# Tuning a minibinder against a bacterial SCP domain

The target is a bacterial SCP orthologue domain-containing protein from Actinomycetes, and the sequence used here may be a single domain of it. Its binding site spreads across strands, neighbouring loops and some helical surface, mixing exposed prolines and valines with several arginines and glutamates. The binder is a 66-residue miniprotein.

Target sequence: MARRRIDPGEGELALAAWQRGEATPAQVRTAVRYGLQTLADRAPGTSVEVRVPPAGVVQVIEGPRHTRGTPPNVVETNPDTFLALATGQTSWPDAVGSGAVTASGSRANLTGWLPLWP

Starting binder: DDDYEYFLIVYSRDEEGGYYNANDIDDNALARELYELVRDGDYEAALAILREEDENVERFEVRRLR

Backbone model:
């Protein structure tokens, strides 16, 4: 049931469209999925769940796994905020401080891994 | 339901048999069906549907967005 990997060319085109303010909803989803894939590739692990509804979810960062029940470390944000973090248009402290990112759990912190594409 | 969008996360056992992996499912019709079953109290029926496609499914979460 896993989502297909995003082709880098497709992902980069969708990201560029988003940066120009011209992305369709489908391109926003593609750009987010590409960013989540990139984050998971760079920070392999299952200790933090990163959710960006409706576009996708990944588990990232080495550490204790969650096995049953509610995930202990969850980051949730919206597509535009995720892409702004990934491209360095906003910072983790600003996004969490404004409420654009919800981070729950002691390990739910992505600052060491963002931005993905300065 | 015509304009509703759903967010479905499925947690499956990994190759080691004891850990969950989160996978989002990009199938709005399936997500709607699962959402309605859960809302009606039929979580196990919803889980059985998912297990027909992946026997390793342990649990799932589904939300209706906008």
């Amino acid at each position: 049931m896993a989502r297909r990997r995003i082709d880098p060319g497709e992902g980069e085109l969708a990201l560029a469209a988003w940066q120009r303010g011209e992305a369709t909803p489908a391109q926003v989803r593609t750009a987010v999925r590409y960013g989540l894939q990139t984050l998971a590739d760079r920070a392999p692990g299952t200790s933090v769940e990163v959710r960006v509804p409706p576009a996708g979810v990944v588990q990232v960062i080495e550490g204790p796994r969650h096995t049953r029940g509610t995930p202990p470390n969850v980051v949730e944000t919206n597509p535009d905020t995720f892409l702004a973090l990934a491209t360095g248009q906003t910072s983790w402290p600003d996004a969490v401080g404004s409420g654009a990112v919800t981070a729950s759990g002691s390990r739910a912190n992505l600052t060491g891994w963002l931005p993905l594409w300065p | 339901d015509d304009d509703y969008e759903y967010f479905l996360i499925v947690y499956s056992r990994d190759e080691e048999g004891g850990y969950y992996n989160a996978n989002d499912i990009d199938d709005n019709a399936l997500a709607r069906e699962l959402y309605e079953l859960v809302r009606d109290g039929d979580y196990e029926a919803a889980l059985a549907i998912l297990r027909e496609e992946d026997e390793n499914v342990e649990r799932f979460e589904v939300r209706r967005l906008r």

Nothing here is measured in a lab: all structures and binding outcomes are computed.

In the starting model, the binder's first strand lays F7 against target R51, P53, P54 and G56, while binder Y11 hydrogen bonds to target E49 and R51. The second strand covers target V57, and the third forms salt bridges with target R51 and E76. Each step makes a few replacements in the incumbent, meaning the best design so far, and is judged against it.

## Step 1: Positions 19 and 24

How does binding change with Y to R at position 19 and D to A at position 24?

Result: Predicted binding gets a boost, and this design becomes the incumbent.

Both positions lie in the binder's second strand. Y19 rests against target R65, whereas arginine puts a like charge beside it. Binder D24 has a salt bridge to target R3 and a hydrogen bond to the backbone of target V57, while alanine keeps only the packing against target G56. These look like losses, so the contacts don't explain the gain.

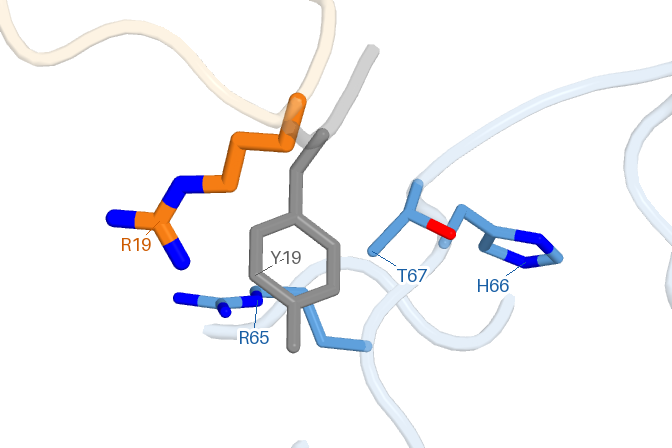
Y to R at binder position 19, with the old side chain in gray, the new one in orange, and target R65, H66 and T67 in blue. These views use one predicted model apiece and draw its polar contacts as dashes; the discussion ignores those that don't recur across predictions.

## Step 2: Positions 4, 20 and 63

With Y to R at position 4, Y to E at position 20 and R to E at position 63, would the complex be more or less stable?

Result: Far less stable, by prediction. The incumbent stays.

In the incumbent, loop residue Y4 meets target R29 and P54, second-strand Y20 lies against target H66 and R68, and third-strand R63 pairs with target E76. The variant cannot be placed reliably. Repulsion is a plausible cause, since the old pose would put arginine near target R29 and glutamate near target E76.

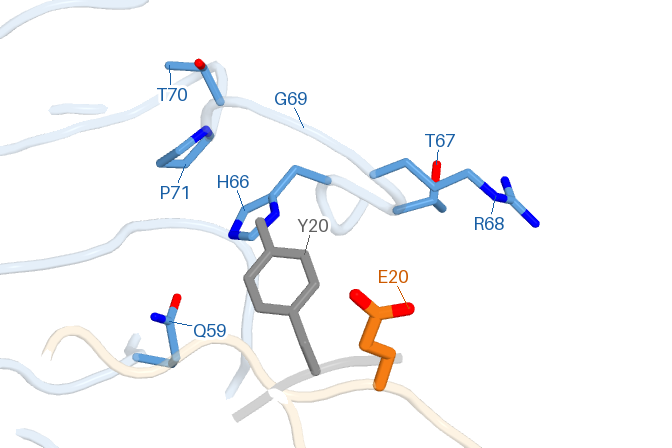
Y to E at binder position 20, with target Q59 and the stretch from H66 to P71.

## Step 3: Positions 22 and 23

How do A to P at position 22 and N to V at position 23 look for binding?

Result: Promising, as modelled binding improves. Both replacements carry forward.

The contacts stay much the same. Binder residue 22 still sits on target V57 and Q59, and residue 23 still grazes the target's N-terminus and V57. Proline restricts the backbone and valine favors extended conformations, so the pair may hold the second strand in a useful shape.

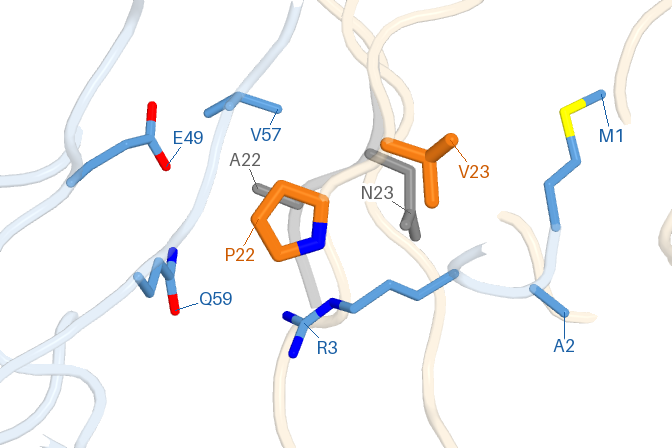
A to P at binder position 22 and N to V at position 23, with target M1, A2, R3, V57 and Q59.

## Step 4: Positions 53 and 59

Do E to H at position 53 and R to Y at position 59 weaken or strengthen the binder's grip?

Result: Neither. The predicted grip is essentially unchanged, so the incumbent holds.

In the binder's second helix, histidine makes fuller contact with target M1 than glutamate does. In the third strand, tyrosine stays against target G69 but lacks arginine's hydrogen bond to that backbone. The changes may be minor, or they may cancel.

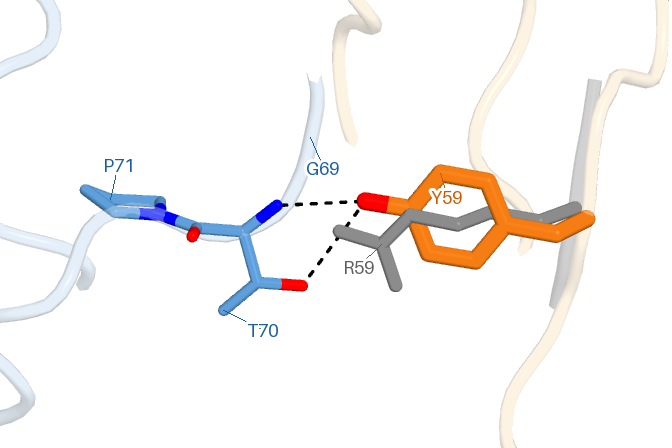
R to Y at binder position 59, with target G69, T70 and P71.

## Step 5: Positions 10, 21 and 58

What happens to binding with V to W at position 10, N to M at position 21 and E to W at position 58?

Result: Computed binding erodes, and the variant is dropped.

Each binder strand takes a replacement. W10 contacts target M1 as valine does, binder M21 has no lasting partner, and binder W58 only brushes target G69. Binder A24 gains a backbone hydrogen bond to target R3, but binder S12 and D54 lose hold of target M1. The bulky tryptophan at position 10 may be shifting the target's N-terminus.

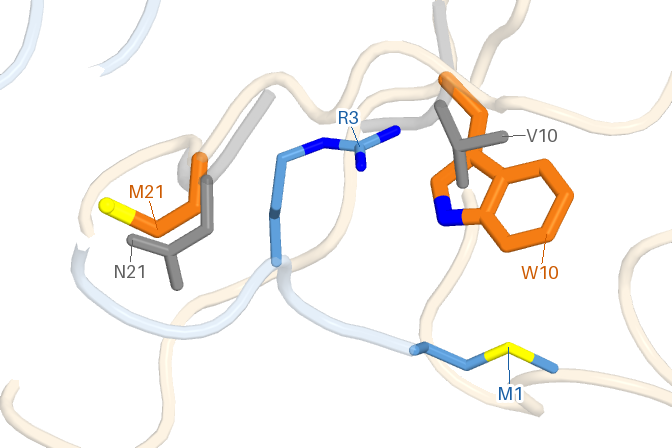
N to M at binder position 21 and V to W at position 10, with target M1 and R3.

## Step 6: Positions 7, 20 and 23

Would F to H at position 7, Y to T at position 20 and V to R at position 23 make the complex more or less stable?

Result: Much less stable in the model. None is kept.

Binder H7 still reaches target P53 and P54 but loses target R51 and G56, suggesting that a smaller, more polar ring covers this patch poorly. Binder T20 lacks tyrosine's hydrogen bond to the backbone of target T67, and binder residue 23 remains peripheral. Hydrogen bonds from binder S12 and D54 to target M1 also disappear, so the blame may be shared.

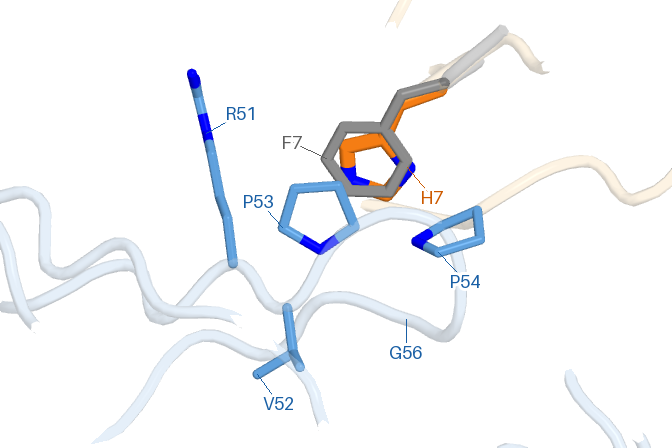
F to H at binder position 7, with target R51, P53, P54 and G56.

## Step 7: Positions 7 and 54

What is the outlook for F to I at position 7 with D to G at position 54?

Result: Very poor; predicted binding deteriorates sharply, and the incumbent remains.

No dependable bound arrangement emerges. Isoleucine is hydrophobic, but it lacks the flat face that binder F7 offers target R51, P53 and P54. Glycine, meanwhile, removes a loop side chain that hydrogen bonds to the backbone of target M1. Either loss could contribute.

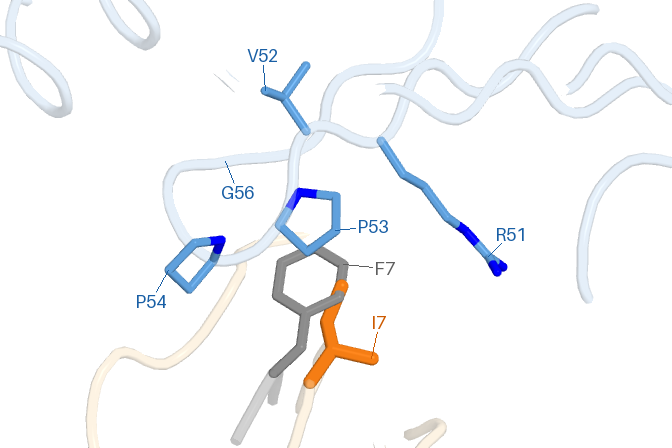
F to I at binder position 7, with target R51, V52, P53, P54 and G56.

## Step 8: Positions 7, 53 and 65

Does the grip tighten or loosen with F to I at position 7, E to I at position 53 and L to Q at position 65?

Result: It is expected to loosen greatly, so the variant is set aside.

Again the model finds no trustworthy pose. In the incumbent, E53 only skims target M1, while F7 and loop residue L65 both cover target P53 and P54. Removing the aromatic ring and making its neighbour polar probably strips those prolines of their nonpolar cover.

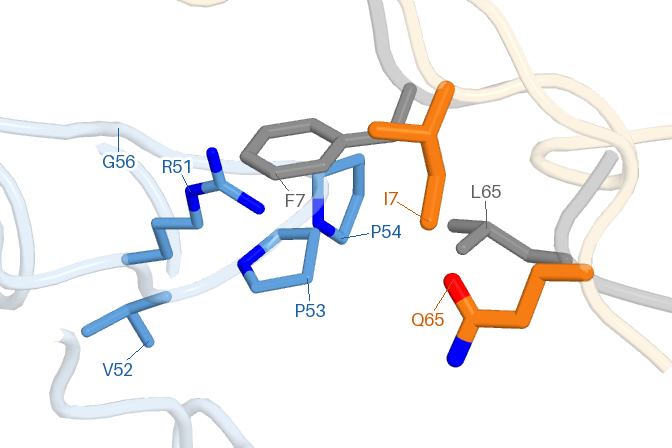
F to I at binder position 7 and L to Q at position 65, with target R51, P53, P54 and G56.

## Step 9: Positions 22 and 59

How do P to S at position 22 and R to T at position 59 change binding?

Result: They erode predicted binding and are not kept.

Serine trades proline's packing against target V57 and Q59 for a hydrogen bond to target E49. The short threonine falls out of contact with target G69, and binder S12 loses its bond to target M1. New packing, of binder Y11 against target P71 and binder A24 against target V57, apparently fails to compensate.

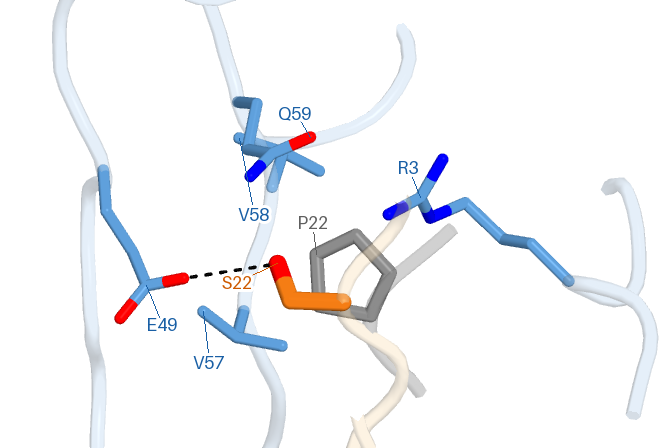
P to S at binder position 22, with target R3, E49, V57, V58 and Q59.

## Step 10: Positions 5, 7 and 20

If the binder takes E to Q at position 5, F to A at position 7 and Y to R at position 20, is the complex more or less stable?

Result: Far less stable, as computed. The incumbent stands.

The variant's placement is too uncertain to read contacts from. In the incumbent, loop residue E5 touches target P54, and Y20 bonds to the backbone of target T67. The likeliest culprit is alanine at position 7, which leaves just a methyl group where a ring spanned target R51 and the prolines, though this step doesn't isolate it.

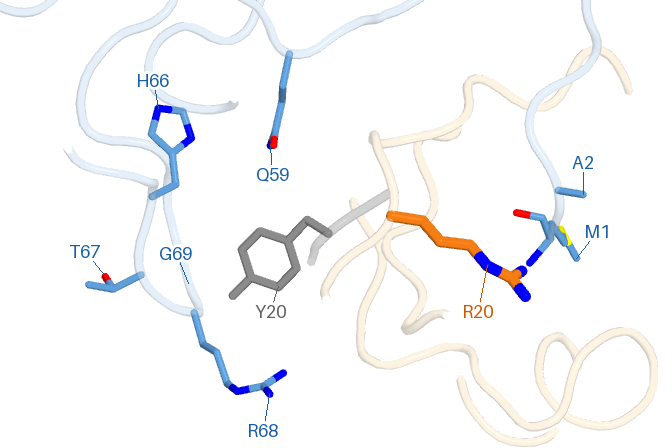
Y to R at binder position 20, laid onto the earlier design's pose, with target Q59, H66, T67 and R68.

## Step 11: Positions 54 and 59

How does binding look with D to S at position 54 and R to Y at position 59?

Result: Unremarkable, with modelled binding about the same. The incumbent is retained.

Serine reproduces aspartate's packing and hydrogen bond at target M1. This time tyrosine also bonds to the backbone of target G69, as arginine does. The new side chains seem to do much the same jobs as the old.

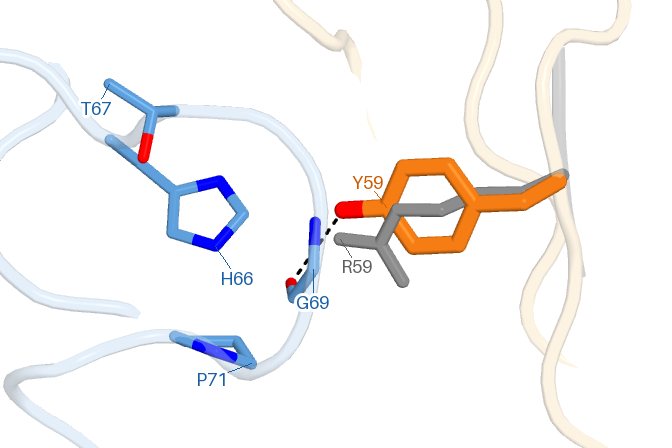
R to Y at binder position 59, with target H66, T67, G69 and P71.

## Step 12: Positions 5, 23 and 24

Is the grip stronger or weaker after E to P at position 5, V to A at position 23 and A to Q at position 24?

Result: Neither, according to the prediction, and nothing carries forward.

Binder Q24 adds hydrogen bonds to target R3, R33 and the P54 backbone. Binder A23 settles against target M1, and binder D26 gains a salt bridge to target R3, while proline at position 5 gives up contact with target P54. The added polar bonds may do little more than repay the cost of shedding water.

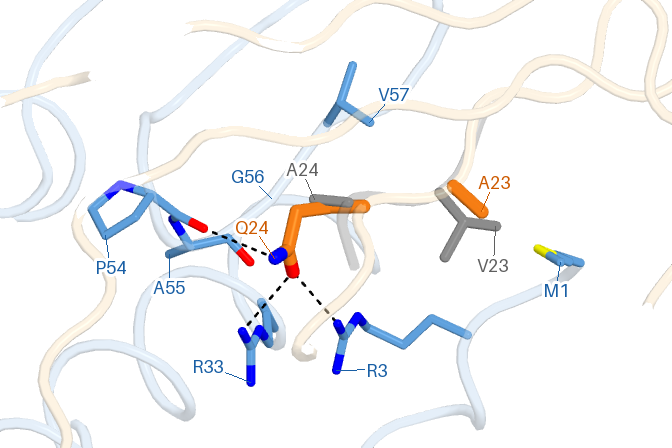
A to Q at binder position 24 and V to A at position 23, with target M1, R3, R33, P54, A55 and G56.

## Step 13: Positions 20 and 58

What do Y to P at position 20 and E to R at position 58 do to binding?

Result: They leave predicted binding about as it is, so the incumbent continues.

Proline loses tyrosine's hydrogen bond to the backbone of target T67 and only grazes target Q59. Binder residue 58, in the third strand, has no consistent partner with either charge. The tyrosine's bond therefore looks dispensable.

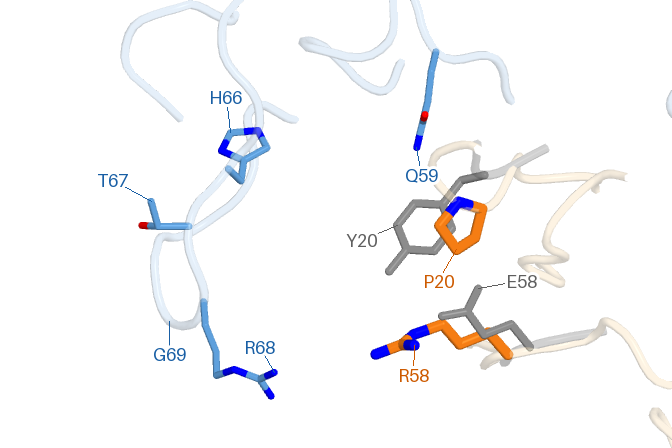
Y to P at binder position 20 and E to R at position 58, with target Q59 and H66 through G69.

## Step 14: Positions 21, 53 and 63

Would the complex gain or lose stability with N to F at position 21, E to W at position 53 and R to H at position 63?

Result: It loses stability in the model, and the variant is discarded.

Binder F21 leans on target R3, while binder W53 stays at the fringe of target M1. The clearest loss is the salt bridge from binder R63 to target E76. Histidine, shorter and mostly neutral, merely brushes target R51 instead, which may account for the decline.

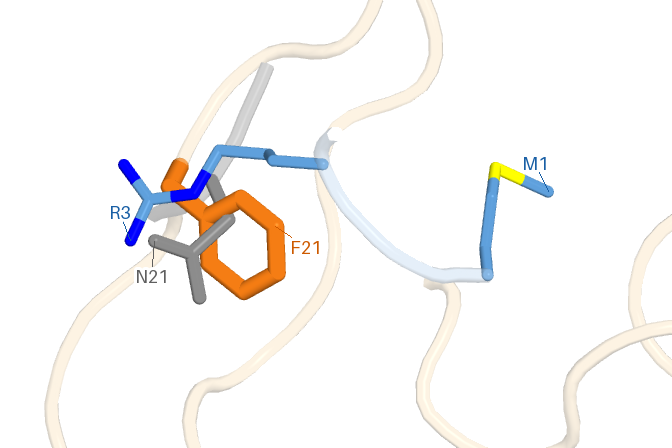
N to F at binder position 21, with target M1 and R3.

## Step 15: Positions 9, 11 and 13

What are the prospects for I to W at position 9, Y to K at position 11 and R to F at position 13?

Result: Very poor; computed binding falls steeply. The incumbent stays.

All three sit in the binder's first strand. W9 keeps isoleucine's partners, target R51 and V57, and phenylalanine removes a positive charge near target R68. Lysine, however, replaces tyrosine's hydrogen bonds to target E49 and R51 with a like charge beside that arginine. Binder E61 also loses its salt bridge to target R51, so damage to this polar network is the likely cause.

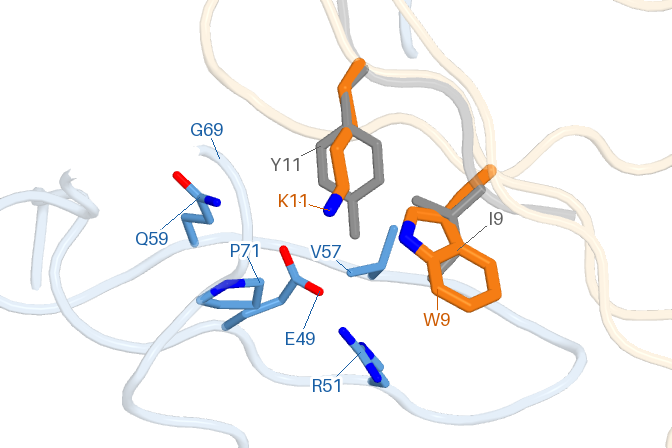
Y to K at binder position 11 and I to W at position 9, with target E49, R51 and V57.

## Step 16: Positions 7, 18 and 19

Do F to K at position 7, G to Y at position 18 and R to Q at position 19 strengthen or weaken the grip?

Result: They are predicted to weaken it severely, and none is adopted.

The model cannot settle on a convincing complex. In the incumbent's second strand, G18 has no regular target contact and R19 just reaches target T46. Suspicion falls on putting a flexible, charged lysine in place of the ring beside target R51, although losing glycine could also strain the backbone.

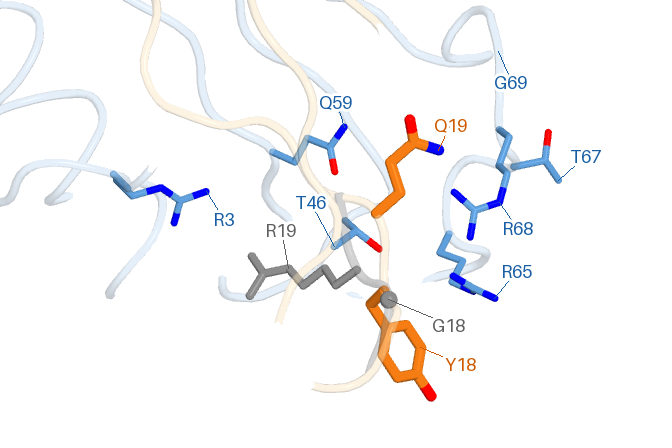
R to Q at binder position 19 and G to Y at position 18, laid onto the earlier design's pose, with target T46, Q59, R65 and R68.

## Step 17: Positions 13, 17 and 20

How does binding respond to R to F at position 13, G to K at position 17 and Y to I at position 20?

Result: Modelled binding gets a boost, making this the new incumbent.

Neither binder F13 nor loop residue K17 holds a lasting target contact, and binder I20 only skims target Q59. Hydrogen bonds from binder Y20 and R59 to the backbones of target T67 and G69, respectively, are lost. Relief of repulsion between binder R13 and target R68 could explain the gain. The same replacement appears in step 15, where its companions may mask any benefit.

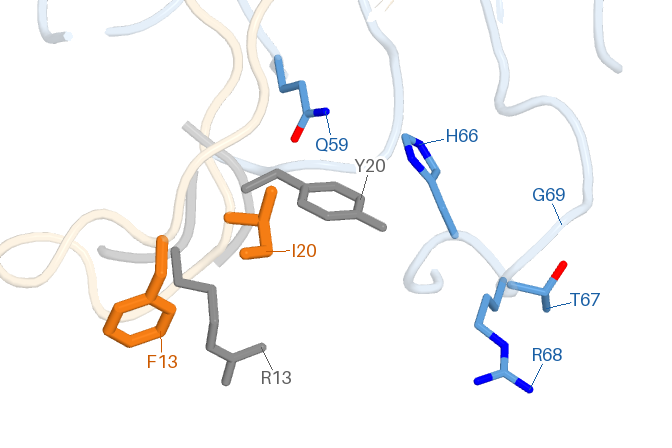
Y to I at binder position 20 and R to F at position 13, with target Q59, T67, R68 and G69.

## Step 18: Positions 12, 21 and 28

Is the complex more or less stable with S to A at position 12, N to E at position 21 and N to Q at position 28?

Result: More stable, by prediction. All three join the incumbent.

Binder positions 12, in the first strand, and 28, in the first helix, have no persistent target contact before or after. Second-strand E21 comes just within reach of target R3, where its negative charge may help. Farther away, binder D1 gains a salt bridge to target R29 and packing against target P54, and binder Y4 hydrogen bonds to target R29. How the replacements bring this about is unclear.

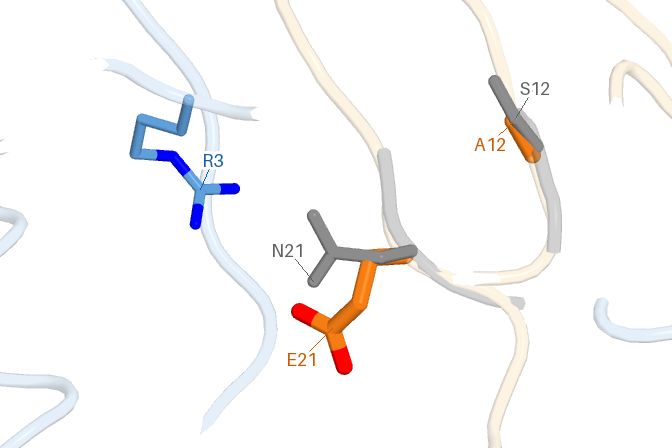
N to E at binder position 21 and S to A at position 12, with target R3.

## Step 19: Positions 22 and 65

Would P to K at position 22 and L to V at position 65 loosen or tighten the grip?

Result: The computed grip loosens greatly, and the incumbent is kept.

Lysine forms a salt bridge with target E49, but it also approaches positively charged target R51 and abandons proline's packing across target V57, V58 and Q59. The shorter valine touches target P53 but no longer P54. Binder E5 and D26 take over target R29 from binder D1 and Y4. The new salt bridges appear to be a poor exchange for close packing.

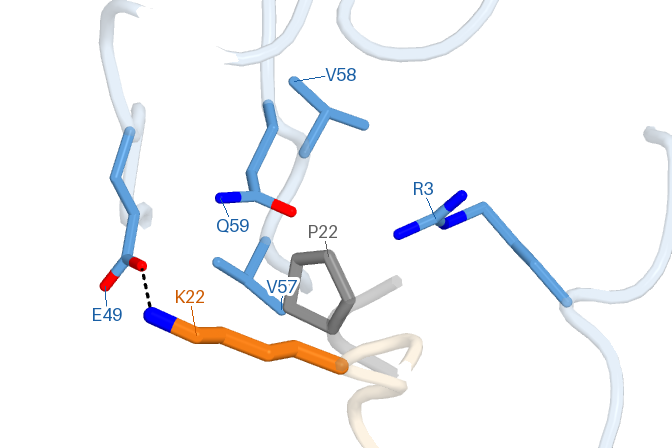
P to K at binder position 22, with target R3, E49, V57, V58 and Q59.

## The best design

The design from step 18 is the overall best, combining the replacements from steps 1, 3, 17 and 18. It is predicted to bind far better than the starting binder, and its interface is modelled with confidence.

Final binder: DDDYEYFLIVYAFDEEKGRIEPVAIDDQALARELYELVRDGDYEAALAILREEDENVERFEVRRLR

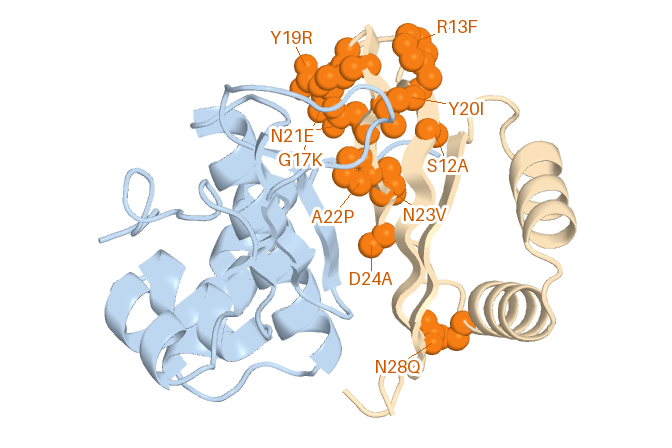
The whole final complex, with the target in pale blue, the binder in pale orange and side chains that differ from the start as orange spheres.

## What this target wants

The predictions favor nonpolar cover for target P53 and P54, supplied by phenylalanine at binder position 7 and leucine at 65. Every variant with histidine, isoleucine, alanine or lysine at position 7 fares far worse. Each carries other replacements too, but the pattern is consistent.

Around target E49, R51 and E76, they favor matched polar partners on the binder: a hydrogen-bonding tyrosine at 11, glutamate at 61 and arginine at 63. Binder I9 and V10 add modestly sized hydrophobic contacts with target V57 and M1, respectively.

Along the binder's second strand, the preferred set is compact, with proline at 22 over target V57 through Q59, valine at 23 and alanine at 24, although alanine at 23 with glutamine at 24 does about as well. Binder positions 20, 54 and 59 also allow some variety. In the best model, binder D1, Y4 and D26 engage the target's helical arginines, R29 and R33.

The predictions argue against placing lysine near target R51, as at binder positions 7, 11 and 22, and against giving up the packing at position 22 for a hydrogen bond or salt bridge. They favor keeping the first strand's central contacts intact while tuning shape and charge around them.